Q: The target is thymidylate kinase from Actinomycetes: MERLPDFVSLNGPDNVGKTTHLVRLAVRRHVFQPLGAVHEHDPEPWARVAAGDYARWWFETSTTVELTEMLLVGHAKRAAAREPGRTGLLDRGLPMLLAVATATCVVKDGLTVGEAFKTVTDIAGSRATASETSVLLLASFDAERSYAITSAREGRPWTGVYPAYQKTLHAVLLHQAGHGTYAAVVDCENRSLDDVHSAVLDHLGLTPLIDGSPR

The starting minibinder is: DRRRRSEDSDEDFEEAVEDFERTLERIIRKYRREMRRNPNNPRARKKIRREFMKKAREALLKFERKNPDNSFDKDDILNLIFFLFFSELVQLA

The two are predicted to dock like this:
Amino acid sequence: MERLPDFVSLNGPDNVGKTTHLVRLAVRRHVFQPLGAVHEHDPEPWARVAAGDYARWWFETSTTVELTEMLLVGHAKRAAAREPGRTGLLDRGLPMLLAVATATCVVKDGLTVGEAFKTVTDIAGSRATASETSVLLLASFDAERSYAITSAREGRPWTGVYPAYQKTLHAVLLHQAGHGTYAAVVDCENRSLDDVHSAVLDHLGLTPLIDGSPR
Amino acid sequence: DRRRRSEDSDEDFEEAVEDFERTLERIIRKYRREMRRNPNNPRARKKIRREFMKKAREALLKFERKNPDNSFDKDDILNLIFFLFFSELVQLA
Repeated sequence: MERLPDFVSLNGPDNVGKTTHLVRLAVRRHVFQPLGAVHEHDPEPWARVAAGDYARWWFETSTTVELTEMLLVGHAKRAAAREPGRTGLLDRGLPMLLAVATATCVVKDGLTVGEAFKTVTDIAGSRATASETSVLLLASFDAERSYAITSAREGRPWTGVYPAYQKTLHAVLLHQAGHGTYAAVVDCENRSLDDVHSAVLDHLGLTPLIDGSPR
Repeated sequence: DRRRRSEDSDEDFEEAVEDFERTLERIIRKYRREMRRNPNNPRARKKIRREFMKKAREALLKFERKNPDNSFDKDDILNLIFFLFFSELVQLA
């Protein structure tokens, strides 16, 4: 009998296809509980920052402590929404939340990736989800190609600090992967959605759709 | 363990899931194409996102009607599909 973890997360840059794969998992298997993103579980503070200049708040006026706390509090509320006996599906898990805070810290404060990561993890302390299997999806291992693919899917060029942020985020994700943070790293470049989805299933220890193991 | 006994019922479910997945992929491709055509028009982009969610909802409702005993919660799936409306919020978070 195979037992799924309490949480599975799909991680990676914007427009890499995370939502498509999460929808496919949830539609095909009832055991998966789609929990989505952190802002869905802590809507008041996120709606407040979104009502203003969100990018300016994120990259200029927020402190690293404030940003990291908002992400971690939102994740804690999201994790608490999991129903017993189900596997929570996370759109960006805890490692990814730390990665976005780290990349922001690099761009905003000019720290190295290592310095920023230490700063963010020091703030996080013991606040980690105990049972998360984290899968990383990359549009490409190459940072420039990953940026080109994901920005093309957005349908407009990203401007300002965002290109540097995305390049930095890619480096942080690879840094995490090199330390064994992700159960799997899936390179999506030149692969069909079906091929990528099969790879995700394989890393989760799932077979092609059959009536699941009920025990 | 009780496996599903009706192979016609299992085949009908799998076909319905594949139809839904193909429909969603087509809607996503159209959405991306429309967004590329409107890079600097916020009003058009908002309309495109609204049309995408309308089509996604219609596809999910069609799937639900074909599978009244389906194993997923429609509201959970709709929340996932609403992701593109929240991409501005989630794009950083």

A: All structures and binding effects here are computed, not measured, and may be mistaken.

Q: The first trial combines R3E, F20G, R32A and R45L in the binder. R3 has no steady contact, F20 rests on the target's V23 and V27, and R32 on its R153. R45 lies against the target's R156 and hydrogen-bonds to the backbone of E154 and G155. What happens?

A: Predicted affinity falls sharply, and no reliable pose emerges. Glycine removes a hydrophobic side chain and tends to weaken helices, while leucine cannot make arginine's side-chain hydrogen bonds. Either could matter, but the changes are not separated.

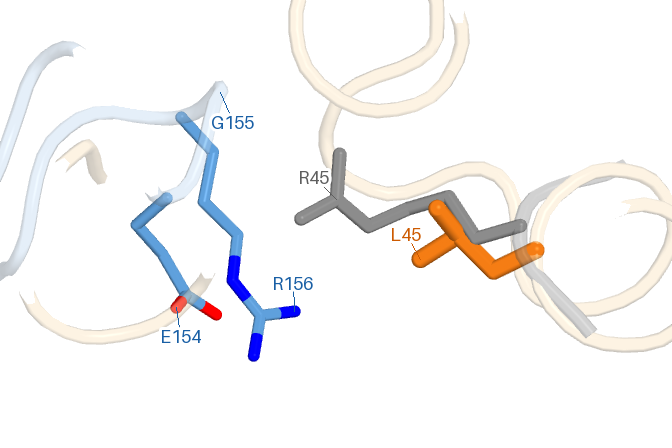
R45L overlaid on the baseline pose near the target's E154, G155 and R156, with the old side chain gray, the new one orange and target residues blue. Only one of the repeated predictions is pictured each time, with dashes for its possible hydrogen bonds; the discussion ignores those that don't recur across predictions.

Q: What about R36Y, R45Q, S71K and Q91N together? R36 touches the target's G155, R45 its E154–R156 stretch, S71 its H30, and Q91 its Y162.

A: The set is predicted to be damaging, and the binder's placement becomes uncertain. Replacing R45 may again cost backbone hydrogen bonds, though any of the changes could be responsible.

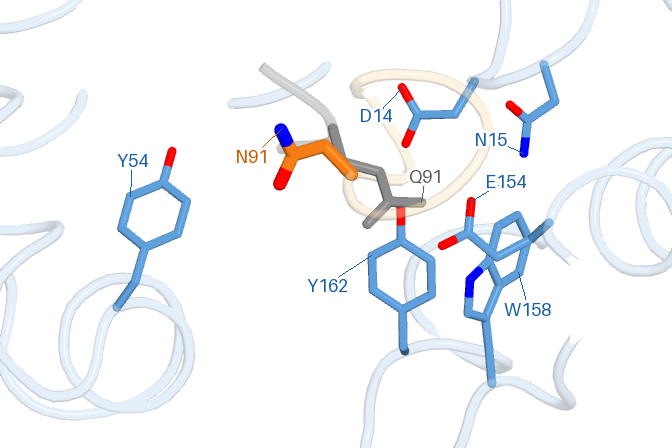
Q91N overlaid on the baseline pose, near the target's D14, N15, E154 and Y162.

Q: V17, in the binder's first helix, sits against the target's V27 and R28. How does V17H fare?

A: Predicted affinity drops steeply, with no dependable pose. A larger, polar ring probably fits poorly where valine meets a hydrophobic side chain and the stem of an arginine.

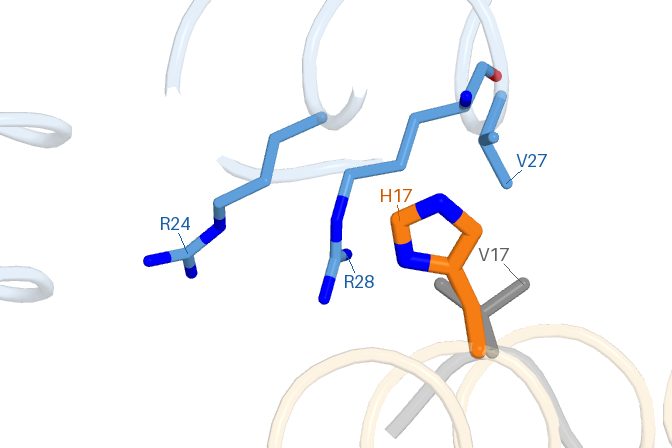
V17H overlaid on the baseline pose, beside the target's R24, V27 and R28.

Q: The binder's C-terminal A93 touches the target's W46 and makes a backbone hydrogen bond to its R92. What does A93D do?

A: It is predicted to be damaging, and the complex cannot be placed with confidence. A carboxylate may be costly to bury against tryptophan, even with an arginine nearby.

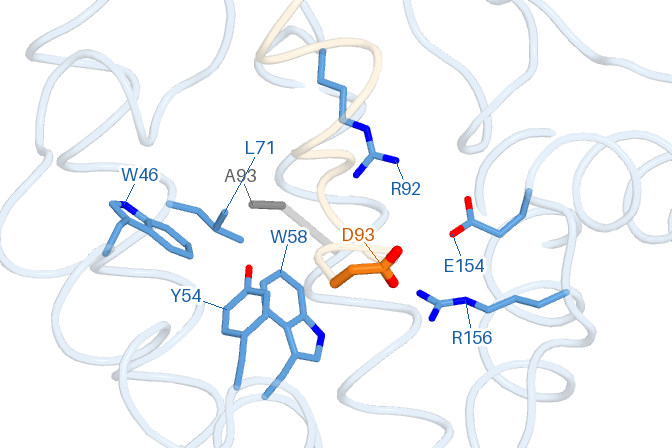
A93D overlaid on the baseline pose, among the target's W46, Y54, W58 and R92.

Q: E25, in the first helix, contacts the target's L193 and lies close to the like-charged D194. And E25Y?

A: Predicted affinity falls, leaving no trustworthy pose. Removing a repulsion might have helped, so the starting contacts do not readily explain this. The ring may be too bulky.

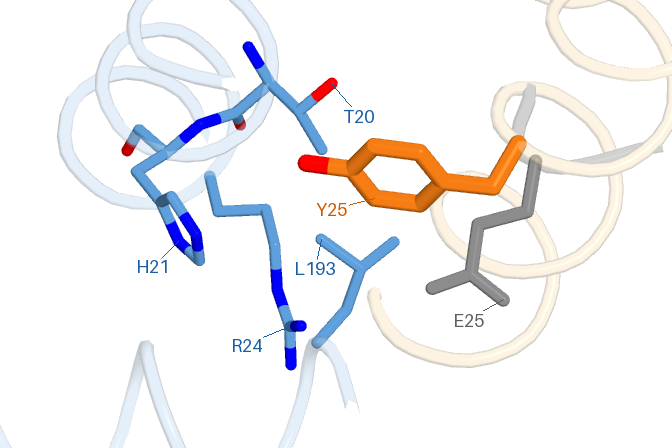
E25Y overlaid on the baseline pose, near the target's T20, R24 and L193.

Q: L92, in the fourth helix, nestles among the target's W58, F59, Y162 and Y165, with its backbone bonded to the target's R92. What comes of L92Q?

A: A large loss of predicted affinity, with the binding mode unresolved. This aromatic pocket probably needs a hydrophobic occupant, and glutamine's amide would give up water for little in return.

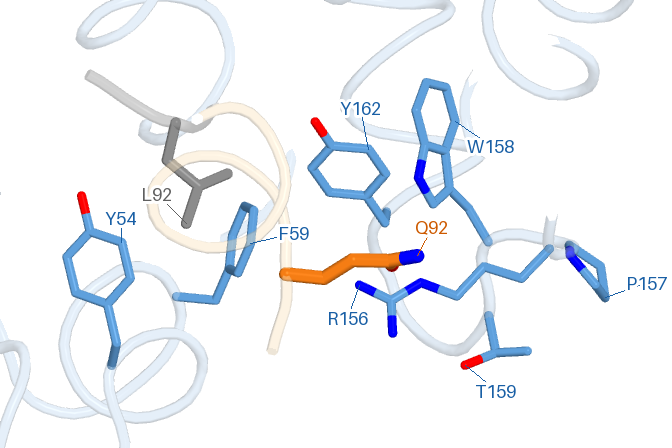
L92Q overlaid on the baseline pose, near the target's Y54, F59 and Y162.

Q: Back at A93, next to the target's W46 and R92, what does A93Q give?

A: This too is predicted to be damaging, without a convincing pose. Glutamine is neutral, so charge alone seems not to explain the aspartate result. Size or polarity is the likelier shared problem.

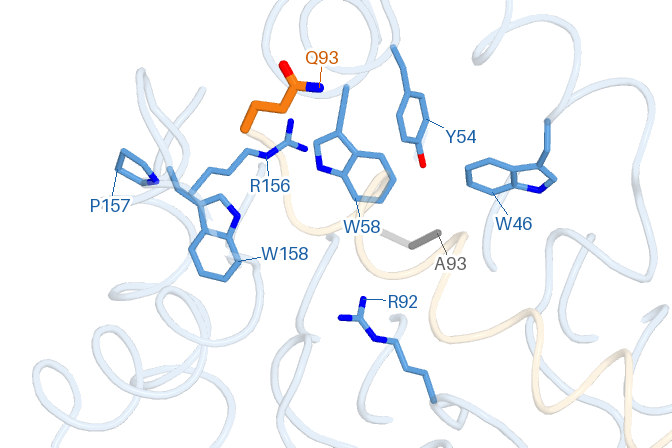
A93Q overlaid on the baseline pose, near the target's W46, W58 and R92.

Q: Next come E18A, N79M, L80I and Q91H. E18 grazes the target's R28, and N79 its E40. L80 lies on the target's L22, V23 and P34, and Q91 on its Y162. What is the result?

A: Predicted affinity falls a long way, and the pose is in doubt. Isoleucine's branching could disturb the fit at position 80, and histidine the fit at 91, but neither is isolated.

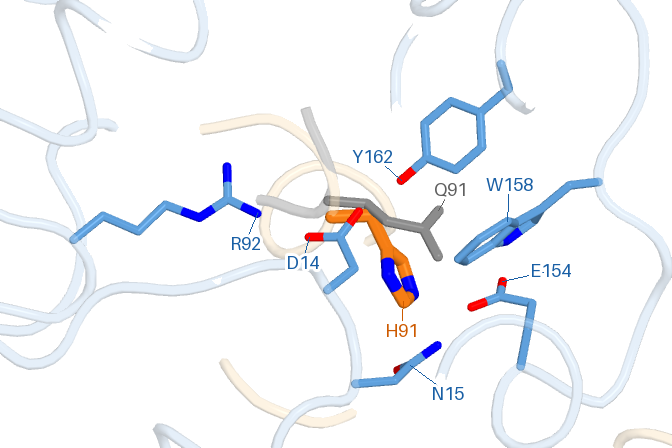
Q91H, near the target's D14, N15, R92 and Y162.

Q: Suppose the third helix's L80, on the target's L22, V23 and P34, changes alone, as L80Y?

A: The change is predicted to be damaging, and no clear arrangement is found. The patch may be shaped for leucine, with little room for a long ring and its hydroxyl.

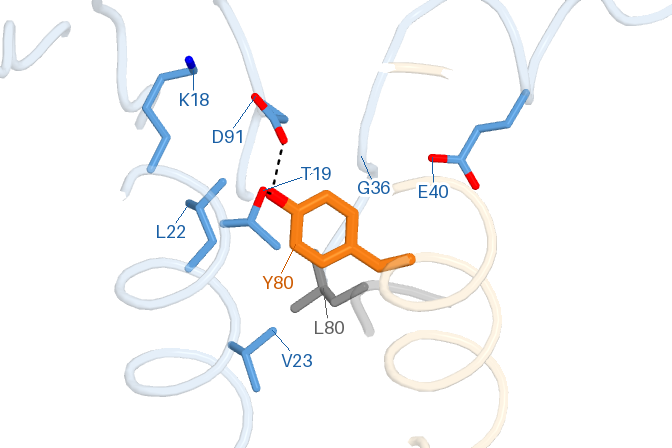
L80Y, with the target's K18, T19, L22 and V23.

Q: L89, in the fourth helix, makes a backbone hydrogen bond to the target's Y54. How does L89Y do?

A: It is predicted to be tolerated, with affinity about level, so the baseline stays. The tyrosine only brushes Y54, while the binder's F13 picks up the target's R215. The ring seems to add little here.

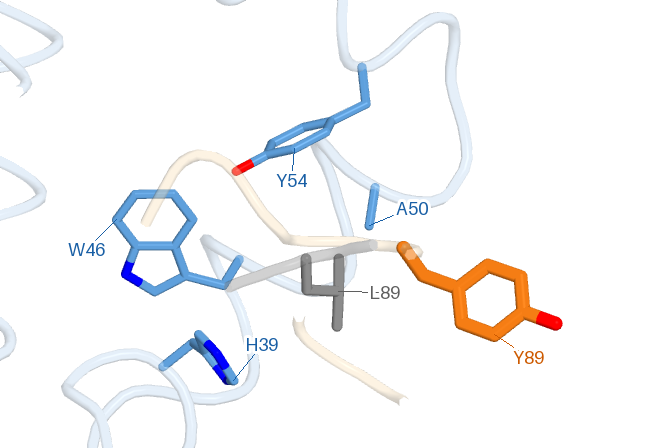
L89Y, near the target's H39, W46, A50 and Y54.

Q: Its neighbor V90 makes only glancing contact with the target's H39. What about V90R?

A: Predicted affinity rises, and V90R joins the baseline. The arginine lightly touches the target's D14 and R92. The binder's L89 now rests on Y54, while Q91 loses its packing against Y162. A long, positive side chain may suit the acidic D14, though such faint contacts explain the gain only partly.

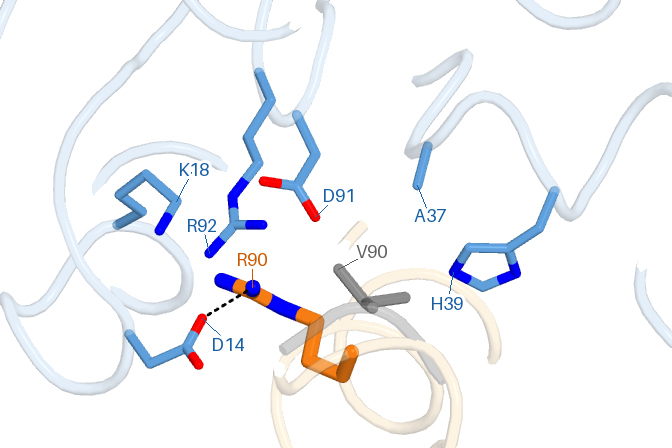
V90R, near the target's D14, K18, D91 and R92.

Q: In this baseline, N79 of the third helix has no lasting contact with the target. What does N79M do alone?

A: It lowers predicted affinity and is dropped. Methionine finds no steady partner either, and although the binder's E21 gains a salt bridge to the target's R24, the contacts do not account for the loss.

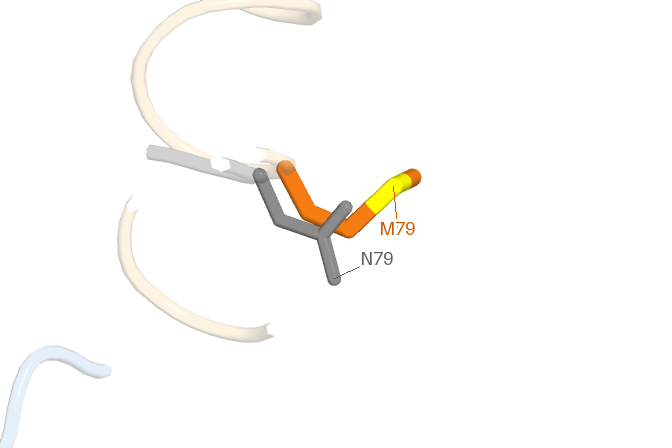
N79M, with no target residue close enough to draw.

Q: R5, in the binder's N-terminal loop, also has no regular partner. And R5L?

A: Predicted affinity is essentially unchanged, and the baseline stands. Leucine stays clear of the target too, which probably explains the indifference, although the binder's F72 loses contact with the target's V27.

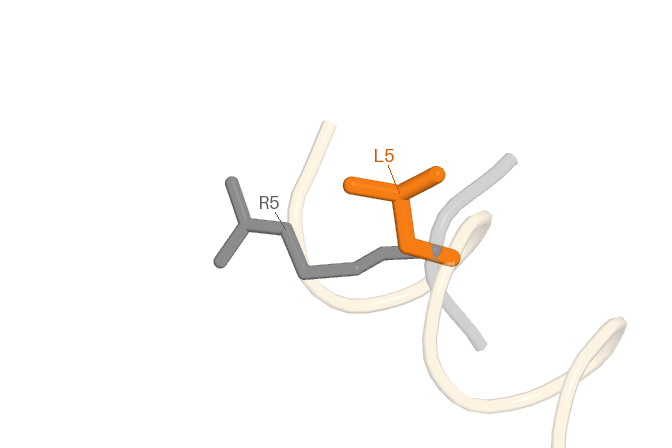
R5L, with no target residue within drawing range.

Q: Now take F72K, N79M, F83I and L92Y. F72 touches the target's V27, N79 has no steady partner, and F83 lies on the target's H39 and E40. L92 sits among its Y54, W58, F59, Y162 and Y165. How does that go?

A: The combination is predicted to be strongly advantageous and becomes the baseline. K72 forms a salt bridge with the target's E83, though near the like-charged R86. M79 reaches E40, and I83 keeps H39 and E40. Y92 stays in the aromatic pocket, adds A55 and hydrogen-bonds to the backbone at Y165.

Elsewhere, the binder's N70 bonds to the target's H30, and D73 meets P34 and pairs with R86. The binder's P39, S71 and I77 lose contacts with R156, H30 and V27, respectively. A better-filled pocket and new charge pairs are plausible reasons, but no single change can take the credit. N79M, predicted to be damaging alone, is either helped by this setting or outweighed.

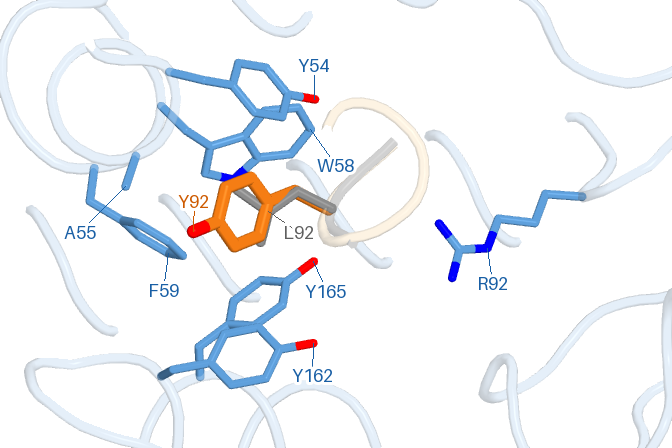
L92Y, among the target's Y54, A55, W58, F59, Y162 and Y165.

Q: What about F13R, I28L, L84F and L89M? F13 touches the target's R215, I28 skims its T20, and L84 rests on its T19. L89 now contacts the target's H39, W46, A50 and Y54.

A: Predicted affinity falls heavily. R13 bonds to the backbone of the target's V27, L28 settles on T20 and F84 stays on T19, but M89 keeps just a slight touch on Y54. The binder's R36 and R45 also let go of the target's G155 and R156. Those losses may contribute, though the blame cannot be assigned from this set.

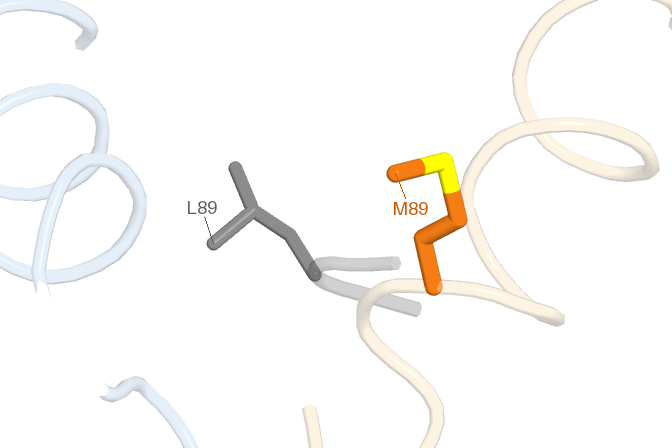
L89M, with the old binder overlaid on the new pose and no target residue near enough to draw.

Q: A93 now touches the target's W58 as well as W46 and R92. What does A93D do on this baseline?

A: It is predicted to be severely damaging, and no credible pose remains. As with the earlier changes here, a larger polar group probably fits badly beside tryptophan.

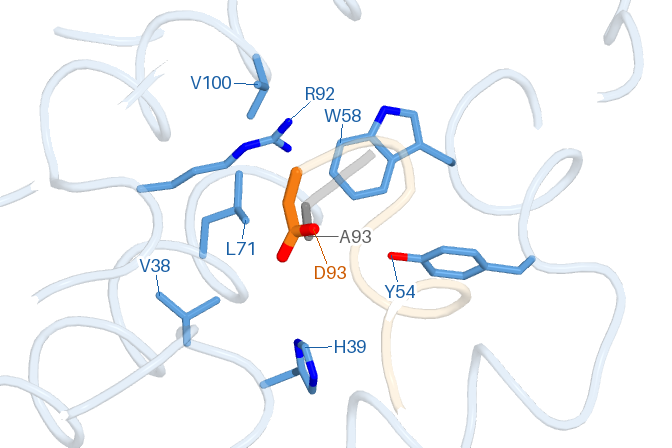
A93D, near the target's H39, Y54, W58 and R92.

Q: Consider D73E, E88G, R90S and Y92F. D73 touches the target's P34 and pairs with its R86, E88 grazes its Y54, and Y92 fills the aromatic pocket. R90 by now forms salt bridges with the target's D14 and D91 and a hydrogen bond with its T19, despite the nearby K18. What follows?

A: A steep fall in predicted affinity, with the placement uncertain. Serine cannot form those salt bridges, phenylalanine lacks tyrosine's hydroxyl, and glycine may loosen the fourth helix. Their separate effects are unknown.

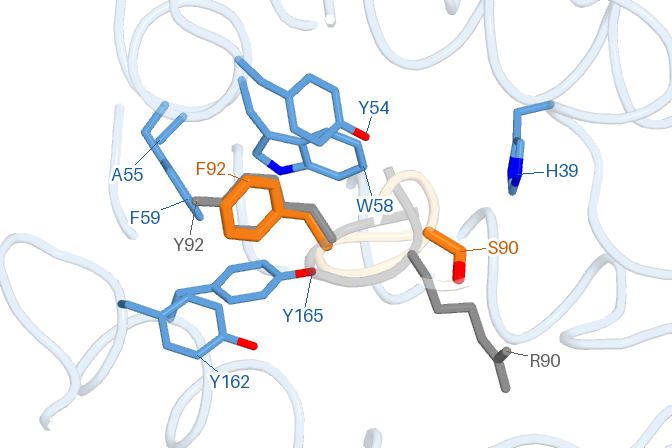
Y92F and R90S, with the target's H39, Y54, W58, F59 and Y162.

Q: And L84F by itself, where the third helix's leucine meets the target's T19?

A: Predicted affinity drops sharply, and the pose is unreliable. The ring may be too large for this spot. This change could therefore explain much of the loss in the earlier set containing it, even though F84 kept its T19 contact there.

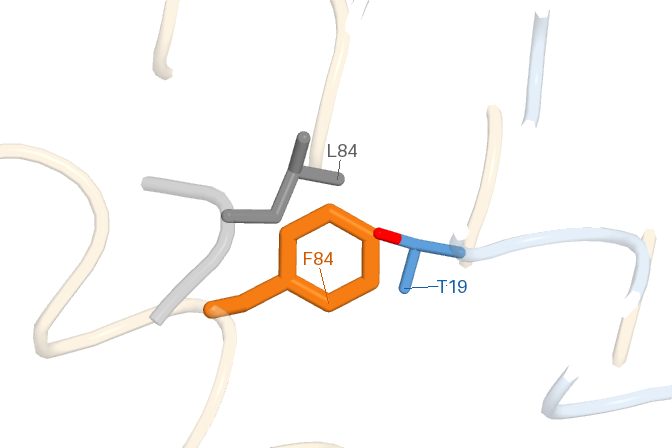
L84F, beside the target's T19.

Q: Which design is best overall?

A: The one carrying V90R plus F72K, N79M, F83I and L92Y. It has a confidently modelled interface and far higher predicted affinity than the start: DRRRRSEDSDEDFEEAVEDFERTLERIIRKYRREMRRNPNNPRARKKIRREFMKKAREALLKFERKNPDNSKDKDDILMLIFILFFSELRQYA

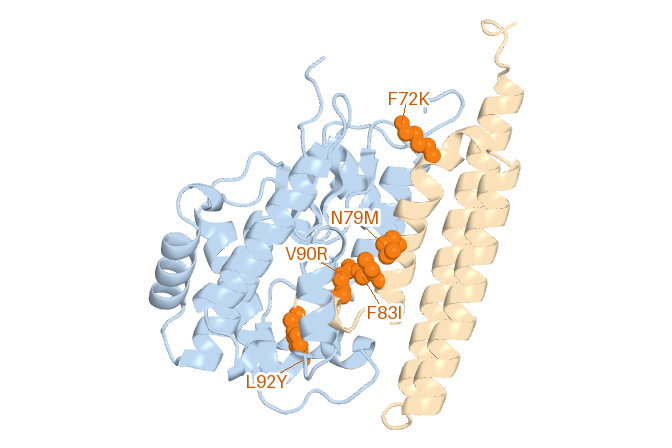
The whole final complex, with the target pale blue, the binder pale orange and the side chains that differ from the start as orange spheres.

Q: What does this target want from a binder?

A: The predictions favor a closely fitted C-terminal end. Binder position 92 takes a large hydrophobic or aromatic side chain, tyrosine in the best design, among the target's Y54, W58, F59 and Y162. Position 93 suits a small alanine against W46 and W58, and position 90 an arginine within reach of D14 and D91.

Along the helices, they favor aliphatic side chains: valine at 17 by the target's R28, leucine at 80 on L22 and V23, and leucine at 84 on T19. The binder's K72 and D73, paired with the target's E83 and R86, and its R45, bonded to G155, also feature, though their individual worth is untested.

The changes to avoid, by these predictions, are glutamine at 92, larger polar residues at 93, and rings at 17, 25, 80 or 84.